# Changing a minibinder for RimM

The target is ribosome maturation factor RimM from Desulfovibrio.

Target sequence: MAKHICLGQITRPHGVRGEVCVDWYAEDTAYLDGEIFLEFPDGSARTFAVRSWRPHKNGLLVCLEGVNDRNAAELLRGVQVCVARESLPELSDNEAYIEDLFGRRVVLADGTEVAVLHHIEMPAGQMLFALRDAEWEYLFPAREEFIVSLQDPIVIDPPQGLLETCRIPLQK

Starting minibinder: HREKRIYIYFLGLEMEMTPREFVGLRVMTPEELQEFFEDQLGVDELSEEQKKQVDQFLEYIKGLPEVLESDEEEVVITFVPNQ

Co-folded model of the target and the binder:
Amino acid sequence: MAKHICLGQITRPHGVRGEVCVDWYAEDTAYLDGEIFLEFPDGSARTFAVRSWRPHKNGLLVCLEGVNDRNAAELLRGVQVCVARESLPELSDNEAYIEDLFGRRVVLADGTEVAVLHHIEMPAGQMLFALRDAEWEYLFPAREEFIVSLQDPIVIDPPQGLLETCRIPLQK
Amino acid sequence: HREKRIYIYFLGLEMEMTPREFVGLRVMTPEELQEFFEDQLGVDELSEEQKKQVDQFLEYIKGLPEVLESDEEEVVITFVPNQ
């Protein structure tokens, strides 16, 4: 089991006093009332105390201890916001930890096979499931309205045309 | 092997992005893309005219099938909004 579970991502600095915009994907924000882990692209993780947070547009504004100006906040762009696995409450039946999803088949609501979930990435601050078949990688927006089930298989219900809009040819 | 680069000139911004980041823009709602540009410009809220321009930009990039299919190492997008 992974020791940390990633529940959000820092997308951009806000203002000049070190606040960061955070896309937060969990319904419960209580995890932000203490320490969190920032997981950097090199795989390292560092613990930060959350000084404060508040809702902002479609996400959160978060102040972290030791992040006090825009230059410091800029270094955190794209960093994942994680919590210790043992600090999490029990999951409901329709919730799953991200790392447990990798490798699951992804199908449409009618059962049509789409691809396999390979990994998750955050281009332009959008949480995207990277789904792969033999020809394509679909950078699928992981939005609640597009996901029917995170079980095995994962069941999605995208609007018409979305899969074609979000795919890139796989490199050979 | 060098990765393709996409350059976008819009709202006085000069942005360089990868194909994956470009997909990230294309899958946004109009409101999300407006917020993206608010943060890029460092403003609290776009003007109503800028919001209309961003909505037009989103529809434009959704309709660009050749950007991700092109063999070109660099693609330049300069968006001129309708009046």
């Amino acid at each position: 089991m992974a020791k940390h579970i990633c529940l959000g991502q820092i997308t951009r600095p806000h203002g000049v006093r070190g606040e960061v915009c955070v896309d937060w994907y969990a319904e419960d924000t209580a995890y932000l009332d203490g320490e969190i882990f920032l997981e950097f692209p090199d795989g390292s993780a560092r613990t930060f105390a959350v000084r404060s947070w508040r809702p902002h547009k479609n996400g959160l504004l978060v102040c972290l201890e030791g992040v006090n100006d825009r230059n410091a906040a800029e270094l955190l762009r794209g960093v994942q916001v994680c919590v210790a696995r043992e600090s999490l409450p029990e999951l409901s039946d329709n919730e799953a930890y991200i790392e447990d999803l990798f490798g699951r088949r992804v199908v449409l609501a009618d059962g049509t096979e789409v691809a396999v979930l390979h990994h998750i990435e955050m281009p332009a601050g959008q949480m995207l499931f990277a789904l792969r078949d033999a020809e394509w990688e679909y950078l699928f927006p992981a939005r609640e309205e597009f996901i029917v089930s995170l079980q095995d298989p994962i069941v999605i219900d995208p609007p018409q045309g979305l899969l074609e809009t979000c795919r890139i040819p796989l490199q050979k | 092997h060098r990765e393709k680069r996409i350059y976008i000139y819009f709202l006085g911004l000069e942005m360089e992005m990868t194909p994956r980041e470009f997909v990230g823009l294309r899958v946004m709602t109009p409101e999300e893309l407006q917020e993206f540009f608010e943060d890029q410009l460092g403003v609290d809220e776009l003007s109503e005219e800028q919001k209309k321009q961003v909505d037009q930009f989103l529809e434009y990039i959704k309709g660009l099938p050749e950007v991700l299919e092109s063999d070109e190492e660099e693609v330049v997008i300069t968006f001129v909004p309708n009046q």

Every structure and outcome described here is a computed prediction, not a measurement.

## Step 1: E21L, E35D and D39S

What happens when E21L, E35D and D39S replace three of the binder's acidic residues?

Prediction: The changes are expected to hurt. Originally, E21 in helix 1 rests against target P123, while in helix 2, E35 lies against target K57 and D39 forms a salt bridge with target R12. The variant cannot be placed reliably on RimM, so losing that charge pair is only a possible cause. The starting design stays.

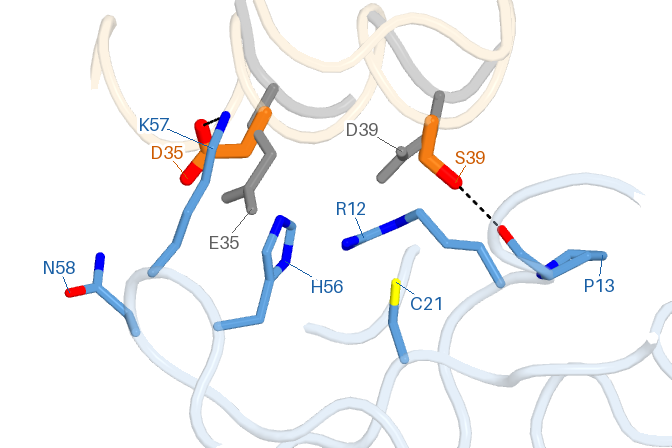
D39S and E35D near target R12 and K57, with old side chains gray, new ones orange and target residues blue. The close-ups each come from a single predicted structure, whose polar contacts are dashed; the text counts only contacts that most of the models share.

## Step 2: F36Y, P65N and E72V

How does the starting design respond to F36Y, P65N and E72V?

Prediction: Predicted affinity rises sharply, making this the best design so far. The changed residues' contacts explain little: position 36 in helix 2 grazes target A124 either way, N65 only brushes target E164 and T165, and loop position 72 has no lasting contact.

Elsewhere, binder R26 gains a hydrogen bond to the backbone of target T165, and binder L68 settles against target I168. Removing a proline may let helix 3 sit better, but no single change can be credited.

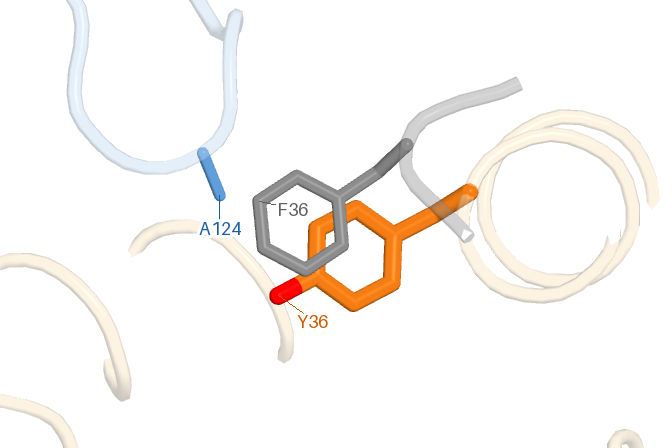
F36Y beside target A124.

## Step 3: E32K, D39E and L68F

What do E32K, D39E and L68F do together?

Prediction: The predicted effect is strongly negative, and they are dropped. Beforehand, binder E32 and D39 form salt bridges with target R143 and R12 respectively, and binder L68 meets target I168. Charge reversal or added bulk could disturb these contacts, but there is no dependable model of the new complex to check.

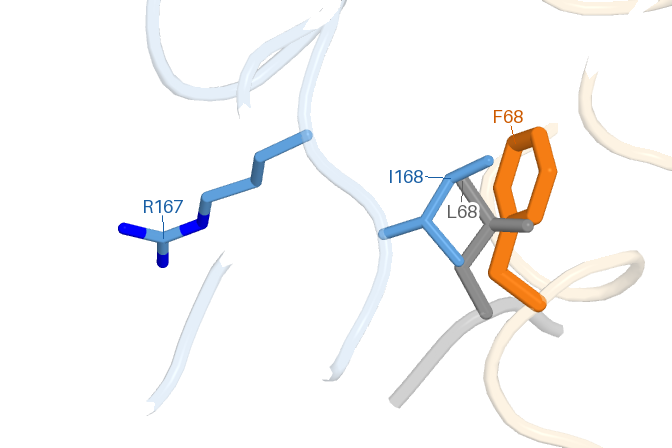
L68F near target R167 and I168.

## Step 4: E69Y

What follows when E69Y puts an aromatic ring on helix 3?

Prediction: The change is expected to help, and it is kept. Binder E69 lies against target W136. Tyrosine retains that contact, packs against target R167, and hydrogen-bonds to both R167 and the backbone of target E164. A broad ring tipped with a hydroxyl seems to suit this partly polar patch, outweighing binder L68's loosened contact with target I168.

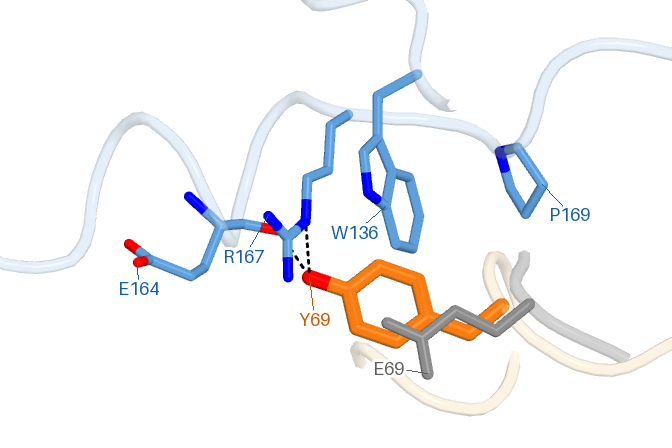
E69Y among target W136, E164 and R167.

## Step 5: L25M, M28I and Y69F

How do the conservative changes L25M, M28I and Y69F fare?

Prediction: Predicted affinity falls steeply, so none is kept. In the best design so far, L25 in helix 1 skims target A124, and the loop residue M28 rests on target A124 and Q126. Phenylalanine lacks the hydroxyl behind Y69's hydrogen bonding, and branched isoleucine may fit less easily than methionine. Both explanations are tentative, since the variant's placement is uncertain.

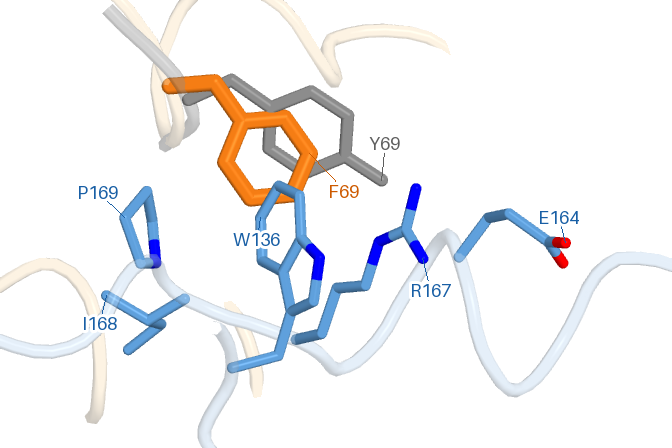
Y69F near target W136, E164 and R167, with the variant laid onto the earlier design's pose.

## Step 6: L68M

Does L68M matter on its own?

Prediction: Predicted affinity is about the same, and leucine stays. Either side chain at this helix 3 position only grazes the target around I168 and P169. Elsewhere, binder P19 takes over from V23 against target I168, and binder R20 gains a hydrogen bond to target H119, with no evident net benefit.

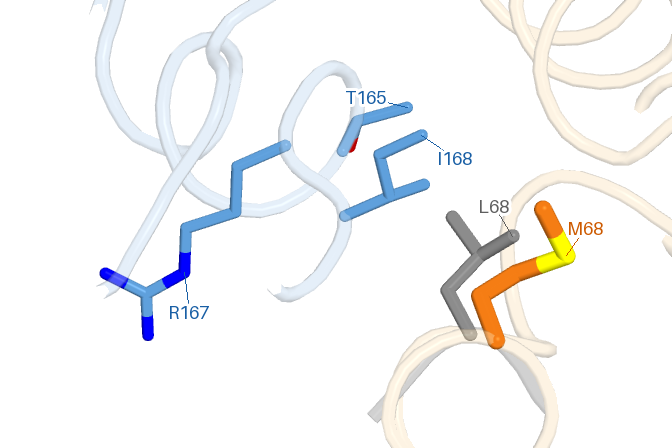
L68M beside target T165, R167 and I168.

## Step 7: E35H

What does E35H do in helix 2?

Prediction: The predicted effect is neutral, and glutamate remains. Although binder E35 meets target K57 in the starting design, it has no persistent contact by now, and histidine finds none either. That probably explains the indifference.

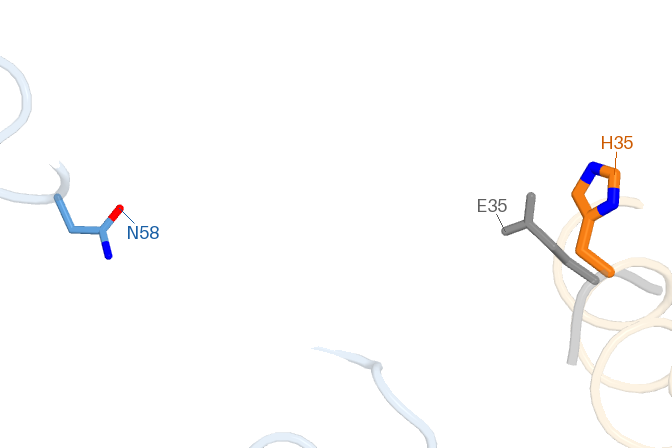
E35H near target N58.

## Step 8: R20H, G24A and L68M

What comes of combining R20H and G24A in helix 1 with L68M?

Prediction: Predicted affinity rises, and all three are carried forward. Binder R20 forms salt bridges with target E121 and E137. Histidine hydrogen-bonds to both instead and still lies against target P123 and L139. Alanine's methyl group rests on target P123 and Q126, which glycine hardly reaches. Binder M68 now packs against target I168 as binder V23 lets go of it.

Since L68M alone is neutral, the gain probably involves a closer fit of helix 1, though the shares of R20H and G24A cannot be separated.

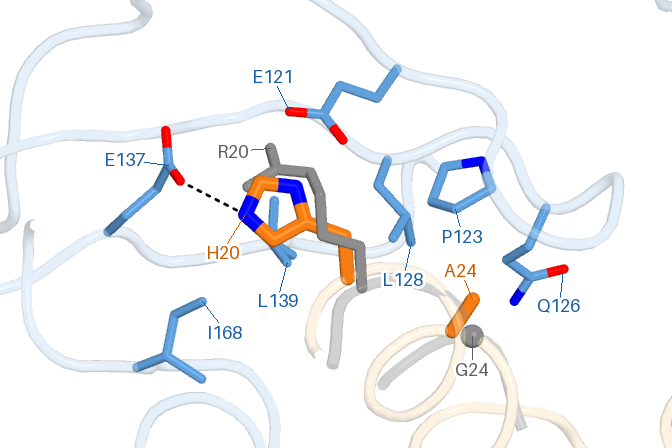
R20H and G24A among target E121, P123, Q126, E137 and L139.

## Step 9: E3S, E21K and Y69F

Where do E3S, E21K and Y69F take the design?

Prediction: They are expected to hurt badly and are discarded. Loop position 3 has no stable contact, and position 21 only brushes target P123 and A124, before and after. F69 gives up tyrosine's hydrogen bonds and its contact with target W136, lying instead on target C166, R167 and I168. Hydrogen bonds from binder H20 to target E137 and binder V27 to target R143 also vanish. The missing hydroxyl is a plausible cause, though it is not tested alone.

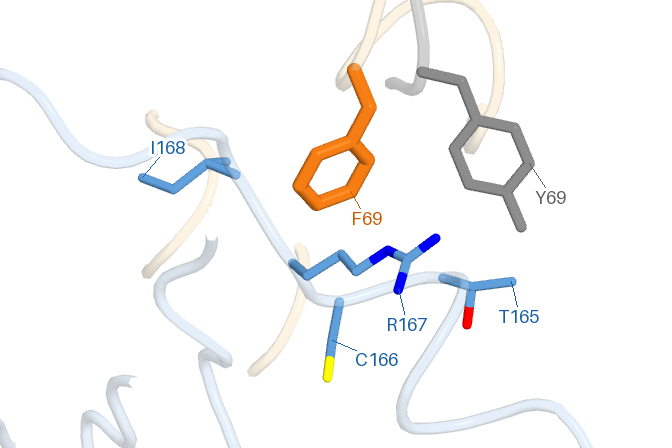
Y69F near target C166, R167 and I168, with the old binder laid onto the new pose.

## Step 10: V27L, M28W and Y69F

What if V27L and M28W accompany Y69F?

Prediction: Predicted affinity falls a long way, and the best design so far stands. Binder V27, at the end of helix 1, nestles among target P141, L162 and C166 and makes a backbone hydrogen bond to target R143. Its neighbour M28 touches target Q126. Larger side chains may crowd this area while F69 forfeits hydrogen bonds, but no trustworthy arrangement emerges to show it.

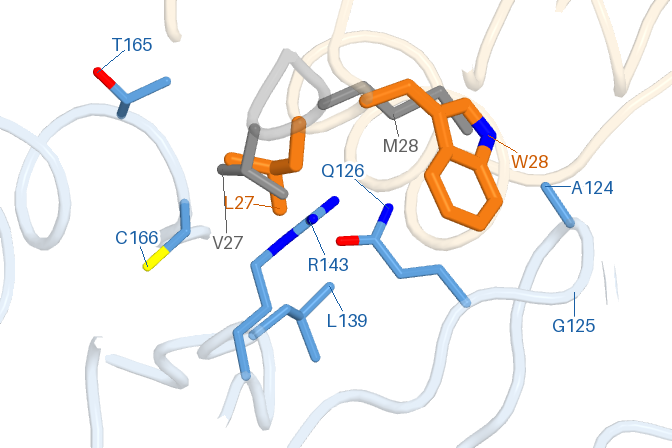
V27L and M28W near target Q126, R143 and C166.

## Step 11: E32K

What does the charge reversal E32K do by itself?

Prediction: It is expected to make little difference and is not adopted. Binder E32 pairs with target R143, whereas lysine pairs with target D23. Binder D39 also switches its salt bridge from target R12 to R77, and binder V27 loses its backbone hydrogen bond. Helix 2 appears able to compensate with other charged partners, so E32K alone is unlikely to explain step 3.

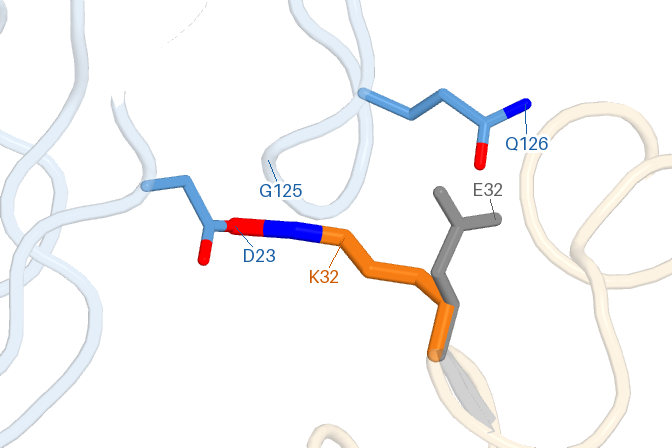
E32K near target D23 and Q126, with the old binder laid onto the new pose.

## Step 12: E3K, H20R and M28L

How does the design take E3K, H20R and M28L?

Prediction: The predicted effect is large and negative, so the changes are set aside. Binder position 3 still has no lasting contact. Arginine at 20 restores salt bridges to target E121 and E137 and hydrogen-bonds to target H119, but sits near the like-charged target R132. Binder L28 barely reaches target Q126, where methionine rests. Repulsion and looser packing may both contribute, and binder D39 and M68 also lose their hold on target R12 and I168.

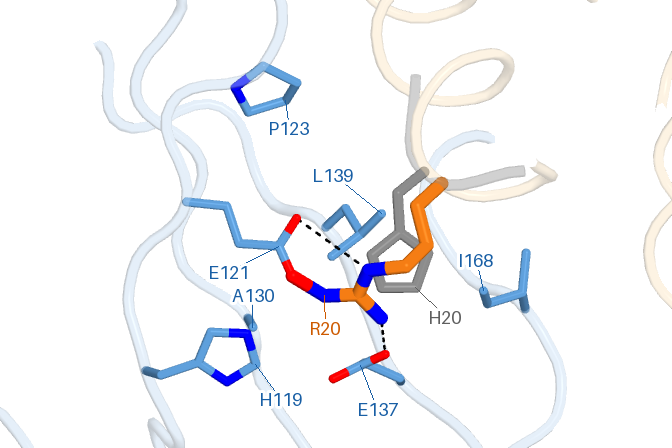
H20R among target H119, E121, E137 and L139.

## Step 13: H20L, L25A and M68L

What results from H20L, L25A and M68L?

Prediction: Predicted affinity falls markedly, and none is retained. Leucine at 20 preserves histidine's packing against target E121, P123 and L139 but cannot hydrogen-bond to E121 or E137. Binder A25 loses a faint touch on target A124, and binder L68 only skims target I168. A nonpolar group beside two acids is a likely cost, though the other changes may share the blame.

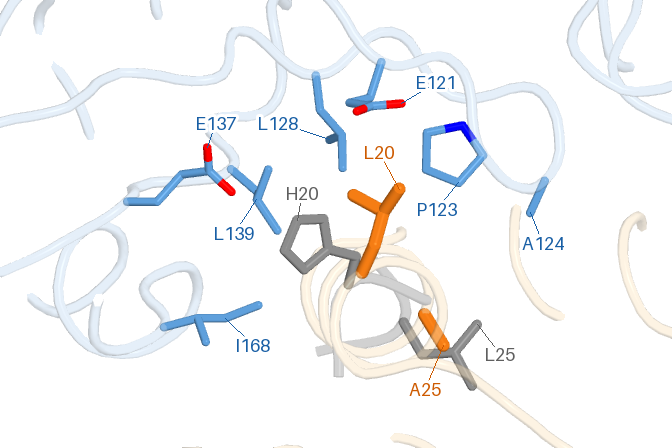
H20L and L25A near target E121, A124 and E137.

## Step 14: A24L

What happens when A24L enlarges a side chain in helix 1?

Prediction: This single change is expected to hurt greatly, so alanine stays. Binder A24 fits against target P123 and Q126, while leucine keeps only P123. Binder H20 also loses its contact with P123 and its hydrogen bond to target E137, and binder M28 leaves Q126. The space seems too small for leucine, which probably pushes neighbouring residues away from the target.

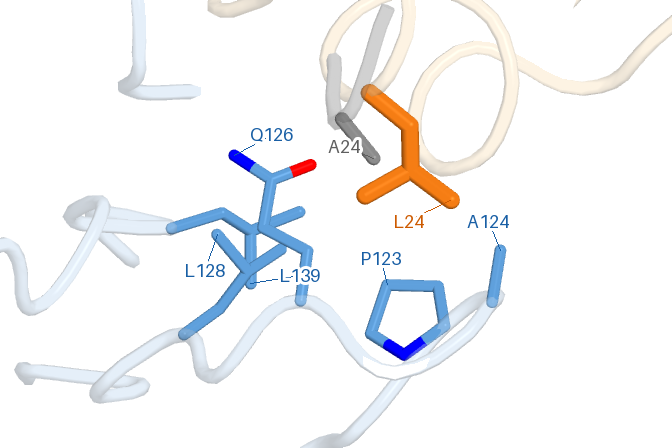
A24L beside target P123, Q126 and L128.

## Step 15: E21I, V27L and E32H

What is the joint effect of E21I, V27L and E32H?

Prediction: The predicted effect is heavily negative, and the set is rejected. Binder E21 has only glancing contacts, and E32's salt bridge to target R143 appears replaceable in step 11. Suspicion therefore falls on enlarging binder V27 against target P141, L162 and C166, although the variant has no reliable placement to confirm this.

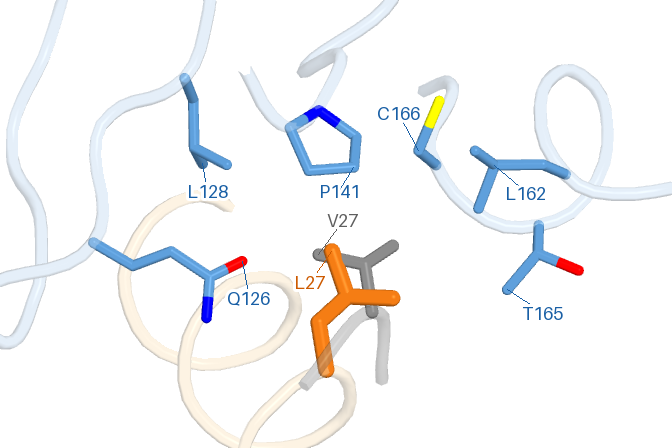
V27L among target P141, L162 and C166.

## Step 16: E3H, A24I and E32W

How do E3H, A24I and E32W compare with the best design so far?

Prediction: Predicted affinity falls substantially, and they are not kept. Binder position 3 again makes no stable contact, and W32 trades the salt bridge with target R143 for packing on target A124 and Q126. Like leucine, I24 keeps target P123 but loses Q126, while binder H20 leaves P123. Binder V27 and D39 also lose target L162 and R12. The resemblance to step 14 suggests crowding at position 24.

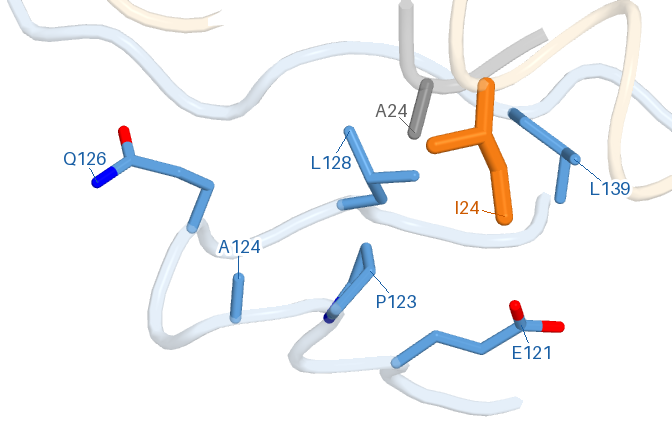
A24I beside target P123, Q126 and L128.

## What does RimM want from a binder?

The best design overall comes from step 8 and carries R20H, G24A, F36Y, P65N, L68M, E69Y and E72V. Its predicted affinity is far above the start's, and its interface is modelled with confidence.

Final sequence: HREKRIYIYFLGLEMEMTPHEFVALRVMTPEELQEYFEDQLGVDELSEEQKKQVDQFLEYIKGLNEVMYSDVEEVVITFVPNQ

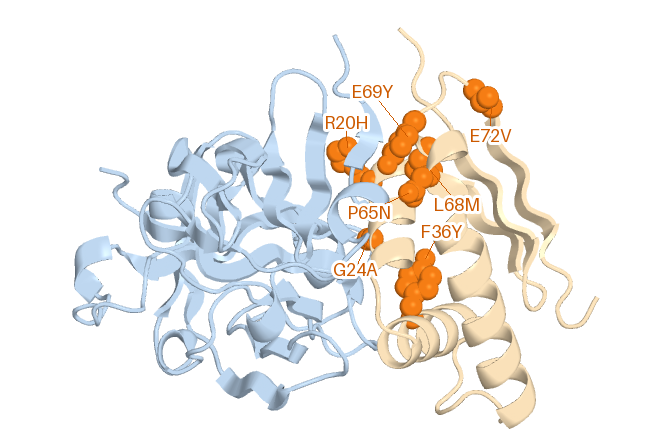
The final complex, with the target pale blue, the binder pale orange and side chains that differ from the start as orange spheres.

The predictions favor a closely fitting helix 1, with histidine at binder position 20 to hydrogen-bond with target E121 and E137, and a small alanine at 24 against target P123 and Q126. Valines at 23 and 27 cover the target's hydrophobic L139, P141, L162 and C166, supported by binder R26 on target T165 and binder M28 on target Q126.

On helix 3, they favor tyrosine at 69, which combines packing and hydrogen bonds around target W136, E164 and R167. Binder M68 adds contact with target I168 but shows no benefit alone. Helix 2 supplies salt bridges through E32 and D39 and packing through Y36, and it tolerates the single changes tried at 32 and 35.

The clearest thing to avoid is bulk at binder position 24. The predictions also disfavor enlarging V27, replacing H20 or M28, and removing Y69's hydroxyl, though that evidence comes only from combined changes.